# Mutating a minibinder against maltose O-acetyltransferase

The target is maltose O-acetyltransferase from Bacteroidales.

Target sequence: MNETKKDIIKMMRNGEPVSMADPDYATAAAVIAETWKKCEEINCVPNSFAELHDVIVEKLGIALPKSSNIVQPFHIDMASGLEIGENVFINYNCSMMSCGGIIIEDNVQIGPNVMLVTTNHDFTKREWVLHKPITIKKGAWIGGRSLILPGVTIGKNAVVAGGAVVTKDVEPNTIVGGNPAKVIKRL

Starting binder sequence: SGMSEEERDEEAMQYLEQIQQAIDDEDFDRAFELMNEFMDKGFNNVELLFQASELREEFMARMIAAS

The predicted pose of the binder on its target:
Amino acid sequence: MNETKKDIIKMMRNGEPVSMADPDYATAAAVIAETWKKCEEINCVPNSFAELHDVIVEKLGIALPKSSNIVQPFHIDMASGLEIGENVFINYNCSMMSCGGIIIEDNVQIGPNVMLVTTNHDFTKREWVLHKPITIKKGAWIGGRSLILPGVTIGKNAVVAGGAVVTKDVEPNTIVGGNPAKVIKRL
Amino acid sequence: SGMSEEERDEEAMQYLEQIQQAIDDEDFDRAFELMNEFMDKGFNNVELLFQASELREEFMARMIAAS
């Protein structure tokens, strides 16, 4: 078994429904809890900008390119679900619920207080969770205090204005804003 | 690179000044262009990257207010 033990983390990444009541869920829950603990350990110490990159890589094991930065404080629920490209800047107070997979491509800029959410609950059976990945394509800007919902792709060079709630894919080279986010301008 | 860290930081600061001026002038197309050039240069001074992030937030707020 356990020749039938489920790989919960792989199921999350593949978008397969997962029950938190499943005994096998404990493996994912443990990873999430450990990741949160590591984030708190980083956040409770005033790291200099020069130190922060290496502290993140050492404690969380995220393959963060040297050209990329995440400013503390931050929260990540699963390090293995987060892929970050070159020249990415993620400002402070961001939350990345990454169990469903978050891909952030090169040159992406993310403002403060942004929430990236890949997890949702089944509306009827609340112990069931479904994950959908978020992809933020090359050169996109995500304005501060925006919320990006599960399954959304932000197109190349798109701009999400501050405070937006993005419920659907954003076309490349557009600016969106509002709740729900709508196209404001085409670039 | 052929430039010292100090020279790269000075170039980055010159970009930030020009971006701020473009925002103040409400020349949003130029501000956007300059911000993209800044990113393409690959500057690595985190304090200046943080300042650039603050300017991007100001840009977005000013652009929306003017629209």

All structures here are computed rather than measured, so read every effect on binding as a prediction.

## 1. p.Glu54Met

The first candidate carries p.Glu54Met in the binder's third helix, and by the score it is far superior to the starting design. Glu54 has no steady contact with the target, while methionine just grazes the target's Asn91 and Tyr92. Elsewhere, binder Val46 gains contact with target Asn69, binder Asp29 loses its salt bridge to target Lys185, and binder Phe32 leaves target Val159.

Such light contact hardly explains so large a gain, though a neutral side chain may suit this spot better than an unpaired charge. This candidate becomes the parent sequence, the base for further mutations.

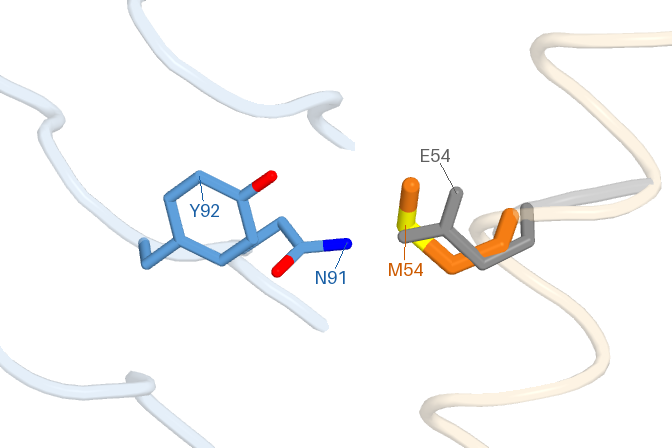
The p.Glu54Met site, with the old side chain in gray, the new one in orange, and target Asn91 and Tyr92 in blue. The close-ups each come from a single predicted structure, whose polar contacts are dashed; a bond that most other predictions lack is treated as absent in the text.

## 2. p.Ser53Leu

One position earlier, p.Ser53Leu makes a candidate that scores as far inferior to the parent sequence. Ser53 rests against target Phe89 and hydrogen-bonds to target Asn91. With leucine, the binder cannot be placed reliably on the target. Leucine's side chain cannot form that bond and is probably too bulky for the space, so serine stays.

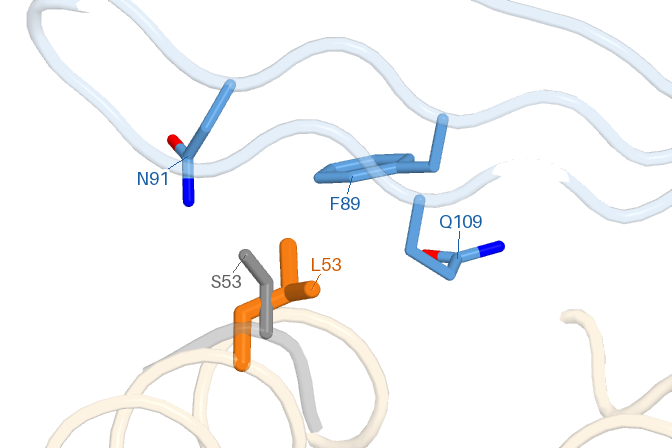
The p.Ser53Leu mutation beside target Phe89, Asn91 and Gln109.

## 3. p.Val46Leu and p.Arg56Leu

Pairing p.Val46Leu with p.Arg56Leu, both in helix 3, proves far inferior by the score. In the parent sequence, Val46 touches target Phe49 and Asn69, while Arg56 lies against target Trp141 and Gln109 and hydrogen-bonds to the latter. The candidate has no dependable binding pose. Losing arginine's long, polar side chain is a plausible cause, but so is crowding at position 46. Both mutations are dropped.

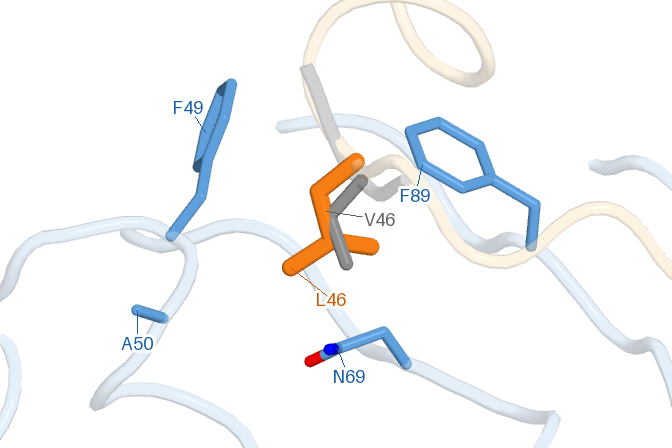
A view of p.Val46Leu with target Phe49, Ala50, Asn69 and Phe89.

## 4. p.Val46Tyr and p.Ile64Val

This candidate places p.Val46Tyr and p.Ile64Val at opposite ends of helix 3 and is inferior by the score. Tyr46 keeps the contact with target Phe49 but not with Asn69. Where Ile64 sits against target Ala161, the shorter valine only brushes Ala161 and Ile184.

Binder Asp29 and Phe32 recover their starting contacts, but binder Phe50 loses target Phe49, and binder Met60 trades target Trp141 for Val159. Looser packing at either end could be responsible, and neither mutation is kept.

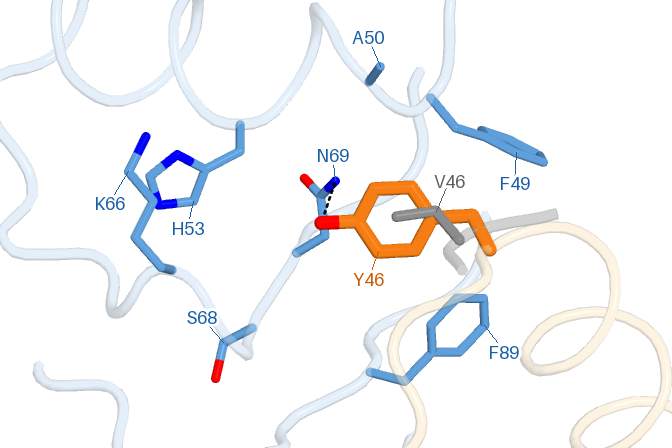
The p.Val46Tyr site among target residues including Phe49, Asn69 and Phe89.

## 5. p.Val46Ala and p.Phe50Leu

With p.Val46Ala and p.Phe50Leu, a turn apart on helix 3, the score is far inferior. The parent's Phe50 nestles among target Phe49, Phe89, Asn91 and Tyr92, a largely aromatic patch that suits a flat ring, and Val46 lies alongside. Shrinking both leaves no trustworthy model of the complex, presumably because too much packing is removed. Their separate effects are unknown, and the parent sequence stands.

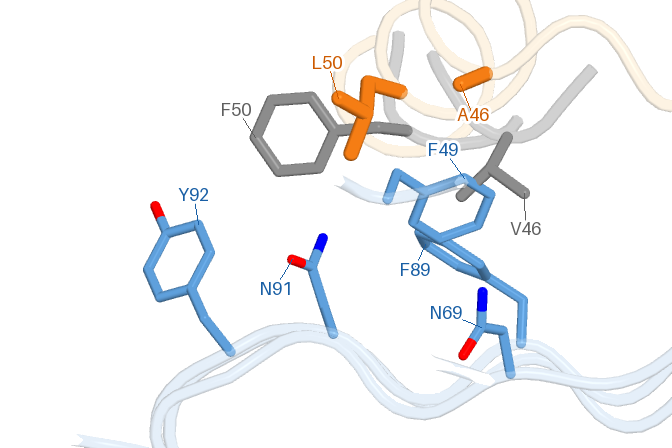
Mutations p.Phe50Leu and p.Val46Ala with target Phe49, Asn69, Phe89, Asn91 and Tyr92.

## 6. p.Leu49Lys

The mutation p.Leu49Lys, also in helix 3, yields a candidate far superior by the score. Leucine simply leans on target Phe89. Lysine preserves that contact and adds hydrogen bonds to target Asn69 and the backbone of Ser67. Binder Met39 also gains a backbone hydrogen bond with target Asn87 and contact with Asn107.

Lysine seems to fit because its hydrocarbon stem can cover the ring while its amino group reaches polar partners beyond. Lys49 joins Met54 in the parent sequence.

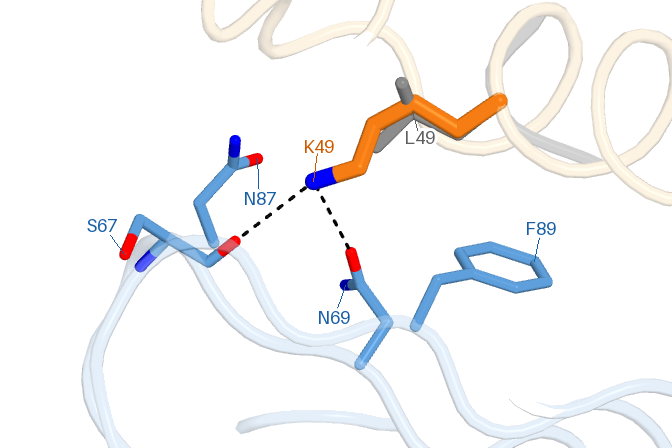
The p.Leu49Lys site with target Ser67, Asn69, Asn87 and Phe89.

## 7. p.Met63Trp

Near the end of helix 3, p.Met63Trp leaves the score essentially unchanged. Methionine contacts target Ile175, and tryptophan reaches both Ile175 and Lys185. The added surface brings no clear predicted benefit, perhaps because it lies at the rim of the interface. Met63 is retained.

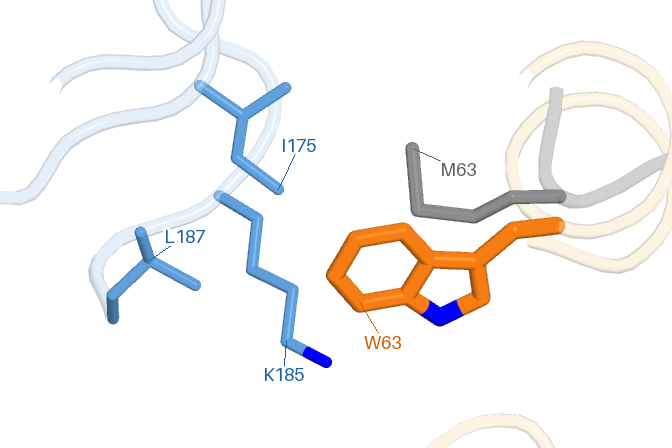
A close-up of p.Met63Trp with target Ile175, Lys185 and Leu187.

## 8. p.Lys49Ser

The p.Lys49Ser candidate is far inferior to the parent sequence by the score. Serine still touches target Phe89, but the hydrogen bonds to Ser67 and Asn69 disappear. Further along, binder Arg56 loses its hydrogen bond to target Gln109, binder Met60 shifts from target Gly143 to Ala161, and binder Met63 leaves target Ile175. Serine is polar but apparently too short to stand in for lysine, which stays.

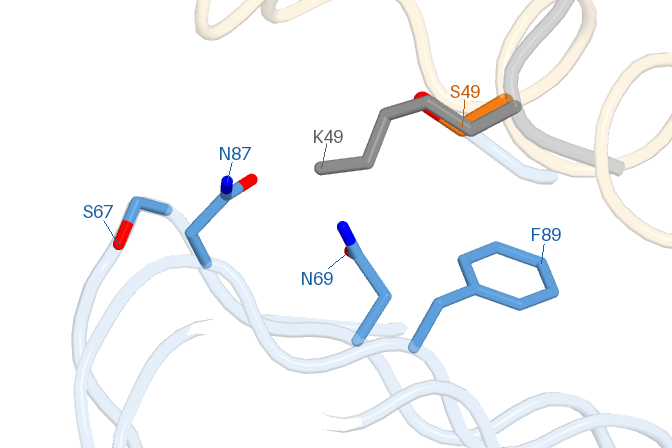
The p.Lys49Ser mutation near target Ser67, Asn69, Asn87 and Phe89.

## 9. p.Ala52His and p.Ile64Leu

Together, the helix 3 mutations p.Ala52His and p.Ile64Leu are superior by the score. Ala52 has no consistent partner, whereas histidine lightly touches target Gln109. Leu64 sits against target Ala161, as isoleucine does. Binder Met60 moves from target Gly143 to Ala161, and binder Arg56 gives up its hydrogen bond to Gln109, which suggests that bond is dispensable.

These small shifts do not clearly explain the gain or show which mutation supplies it. Both enter the parent sequence.

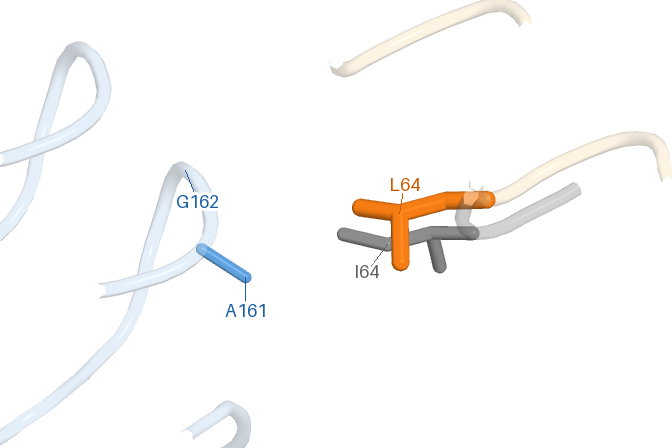
The p.Ile64Leu site with target Ala161 and Gly162.

## 10. p.Glu47Asp and p.Glu57Arg

An inferior score follows from combining p.Glu47Asp and p.Glu57Arg in helix 3. Glu47 lies against target Phe49, which the shorter aspartate scarcely reaches. Glu57 contacts target Pro112 and hydrogen-bonds to the backbone of Gly144, and arginine exchanges both for a hydrogen bond to target Tyr92. A carboxylate can accept a bond from a backbone amide and arginine's side chain cannot, which may matter here, although either mutation could carry the cost. Both glutamates stay.

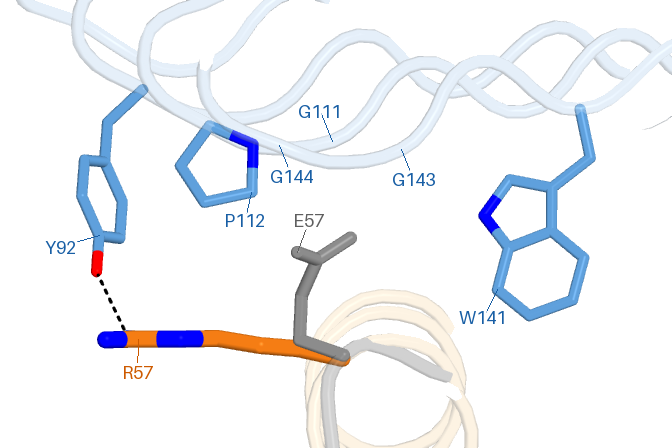
A view of p.Glu57Arg with target residues including Tyr92, Pro112 and Gly144.

## 11. p.Gly42Asn

In the loop before helix 3, p.Gly42Asn scores about level with the parent sequence. Glycine only skims target Asn87, while asparagine settles against it. The fuller contact seems to add little, and the mutation is not carried forward.

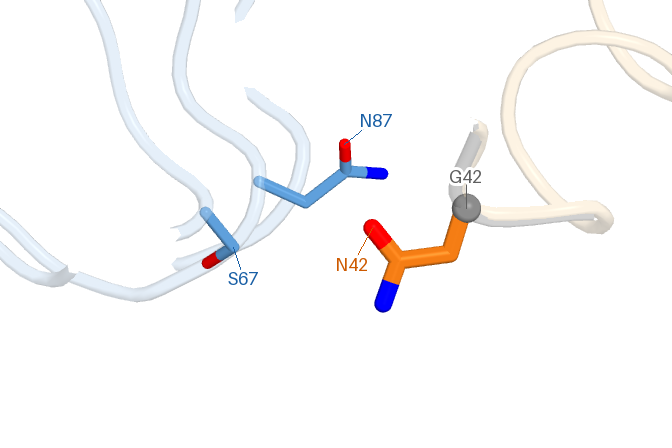
The p.Gly42Asn site beside target Ser67 and Asn87.

## 12. p.Phe59Met

Introducing p.Phe59Met into helix 3 gives a candidate comparable to the parent sequence by the score. Both side chains rest on target Trp141, so a flexible hydrophobic group appears able to replace the ring. Binder Met35 loses Trp141, and binder Phe32 loses target Val159, which it touches in the current parent, at no evident net cost. Phe59 is kept.

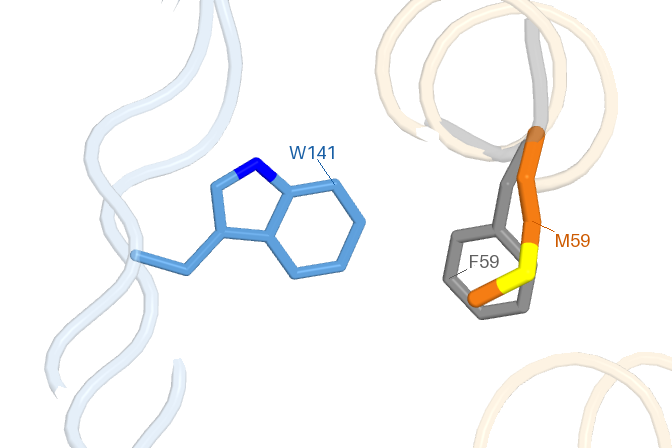
The p.Phe59Met mutation next to target Trp141.

## 13. p.Lys49Trp and p.Phe50Val

The adjacent mutations p.Lys49Trp and p.Phe50Val produce a far inferior candidate by the score. No convincing bound arrangement emerges, so only the old contacts offer clues. Tryptophan is unlikely to reproduce lysine's bonds to target Ser67 and Asn69, and valine is probably too small for the aromatic patch that binder Phe50 covers. Either could be decisive, and both are discarded.

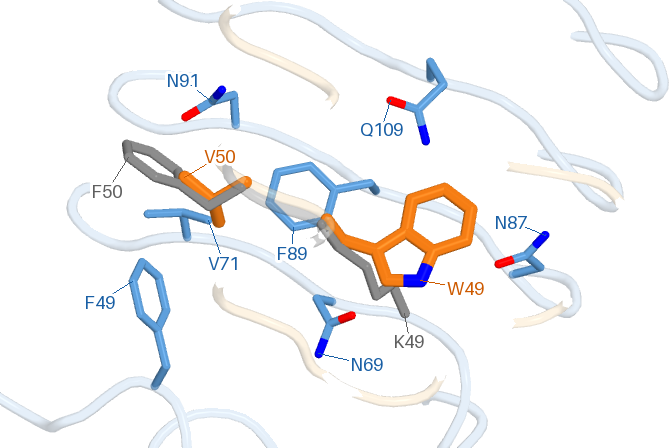
Mutations p.Phe50Val and p.Lys49Trp, laid onto the parent's pose, with target residues including Phe49, Asn69, Phe89 and Asn91.

## 14. p.Met35Leu and p.Phe59Gln

This candidate combines p.Met35Leu in helix 2 with p.Phe59Gln in helix 3, and the score marks it as inferior. Both original residues press against target Trp141. Leu35 has no stable target contact, Gln59 only grazes the ring, and binder Phe32 loses target Val159.

Candidate 12 tolerates the same lost contacts at positions 32 and 35, which hints that polar glutamine is a poor cover for Trp141, though it is not tested alone. The parent sequence is unchanged.

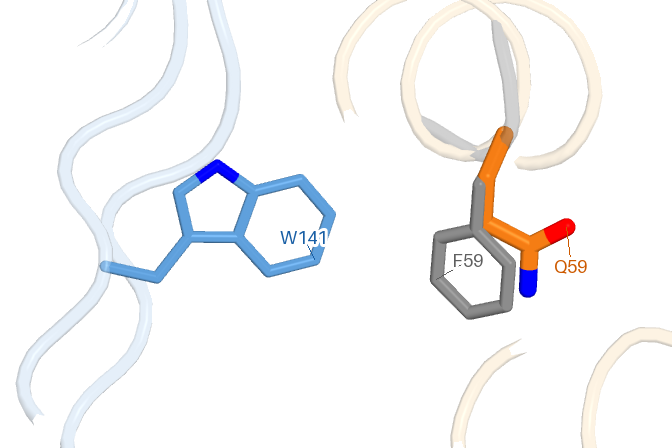
A close-up of p.Phe59Gln with target Trp141.

## 15. p.Lys49Tyr

On its own, p.Lys49Tyr is far inferior by the score. Tyrosine lies against target Phe89 and Asn87 and hydrogen-bonds to Asn87, but the bonds to Ser67 and Asn69 are gone. Leucine, serine and tyrosine all touch Phe89 from this position, so lysine's advantage probably comes from its particular polar partners or its charge. Lys49 stays.

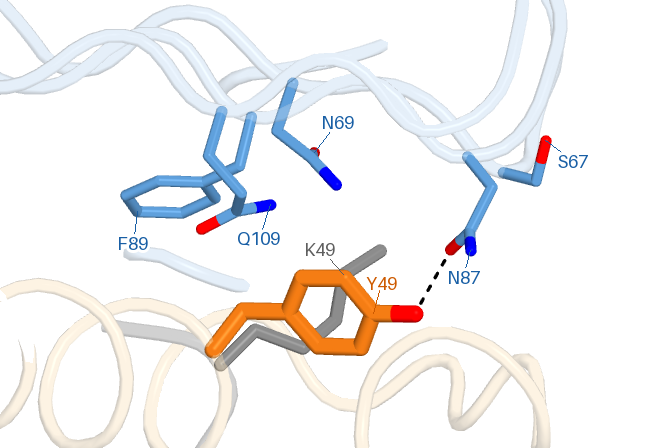
The p.Lys49Tyr site with target Ser67, Asn69, Asn87, Phe89 and Gln109.

## What the target wants from a binder

The best design is candidate 9, which carries p.Leu49Lys, p.Ala52His, p.Glu54Met and p.Ile64Leu. It is far superior to the start by the score, and its interface is predicted with confidence.

Final sequence: SGMSEEERDEEAMQYLEQIQQAIDDEDFDRAFELMNEFMDKGFNNVELKFQHSMLREEFMARMLAAS

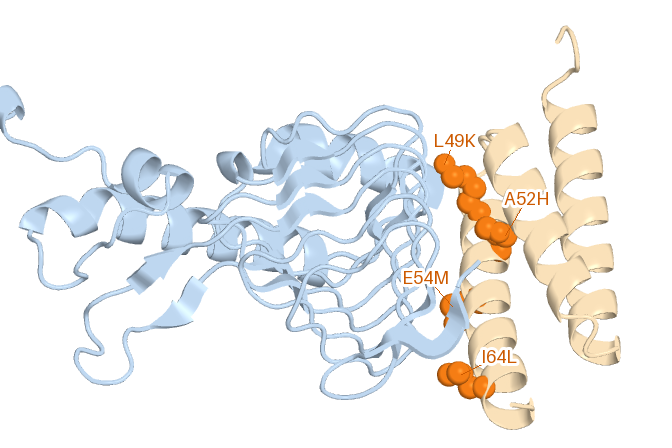
The final complex, with the target in pale blue, the binder in pale orange, and side chains that differ from the start as orange spheres.

The predictions favor an interface carried by helix 3, supported by Phe32, Met35 and Met39 from helix 2. The clearest preferences cluster around target Phe89 and Asn91: lysine at binder position 49 to reach target Ser67 and Asn69, a small hydrogen-bonding serine at 53, and methionine over glutamate at 54.

Paired mutations give less certain support to the binder's compact Val46, aromatic Phe50, long Arg56, glutamates at 47 and 57, and His52 together with Leu64. Target Trp141 appears to prefer hydrophobic cover, with phenylalanine or methionine serving about equally at binder position 59.

The predictions argue against replacing the binder's Lys49, putting leucine at 53, or stripping packing from positions 50 and 59. Extra contact at 42 or 63 makes little difference.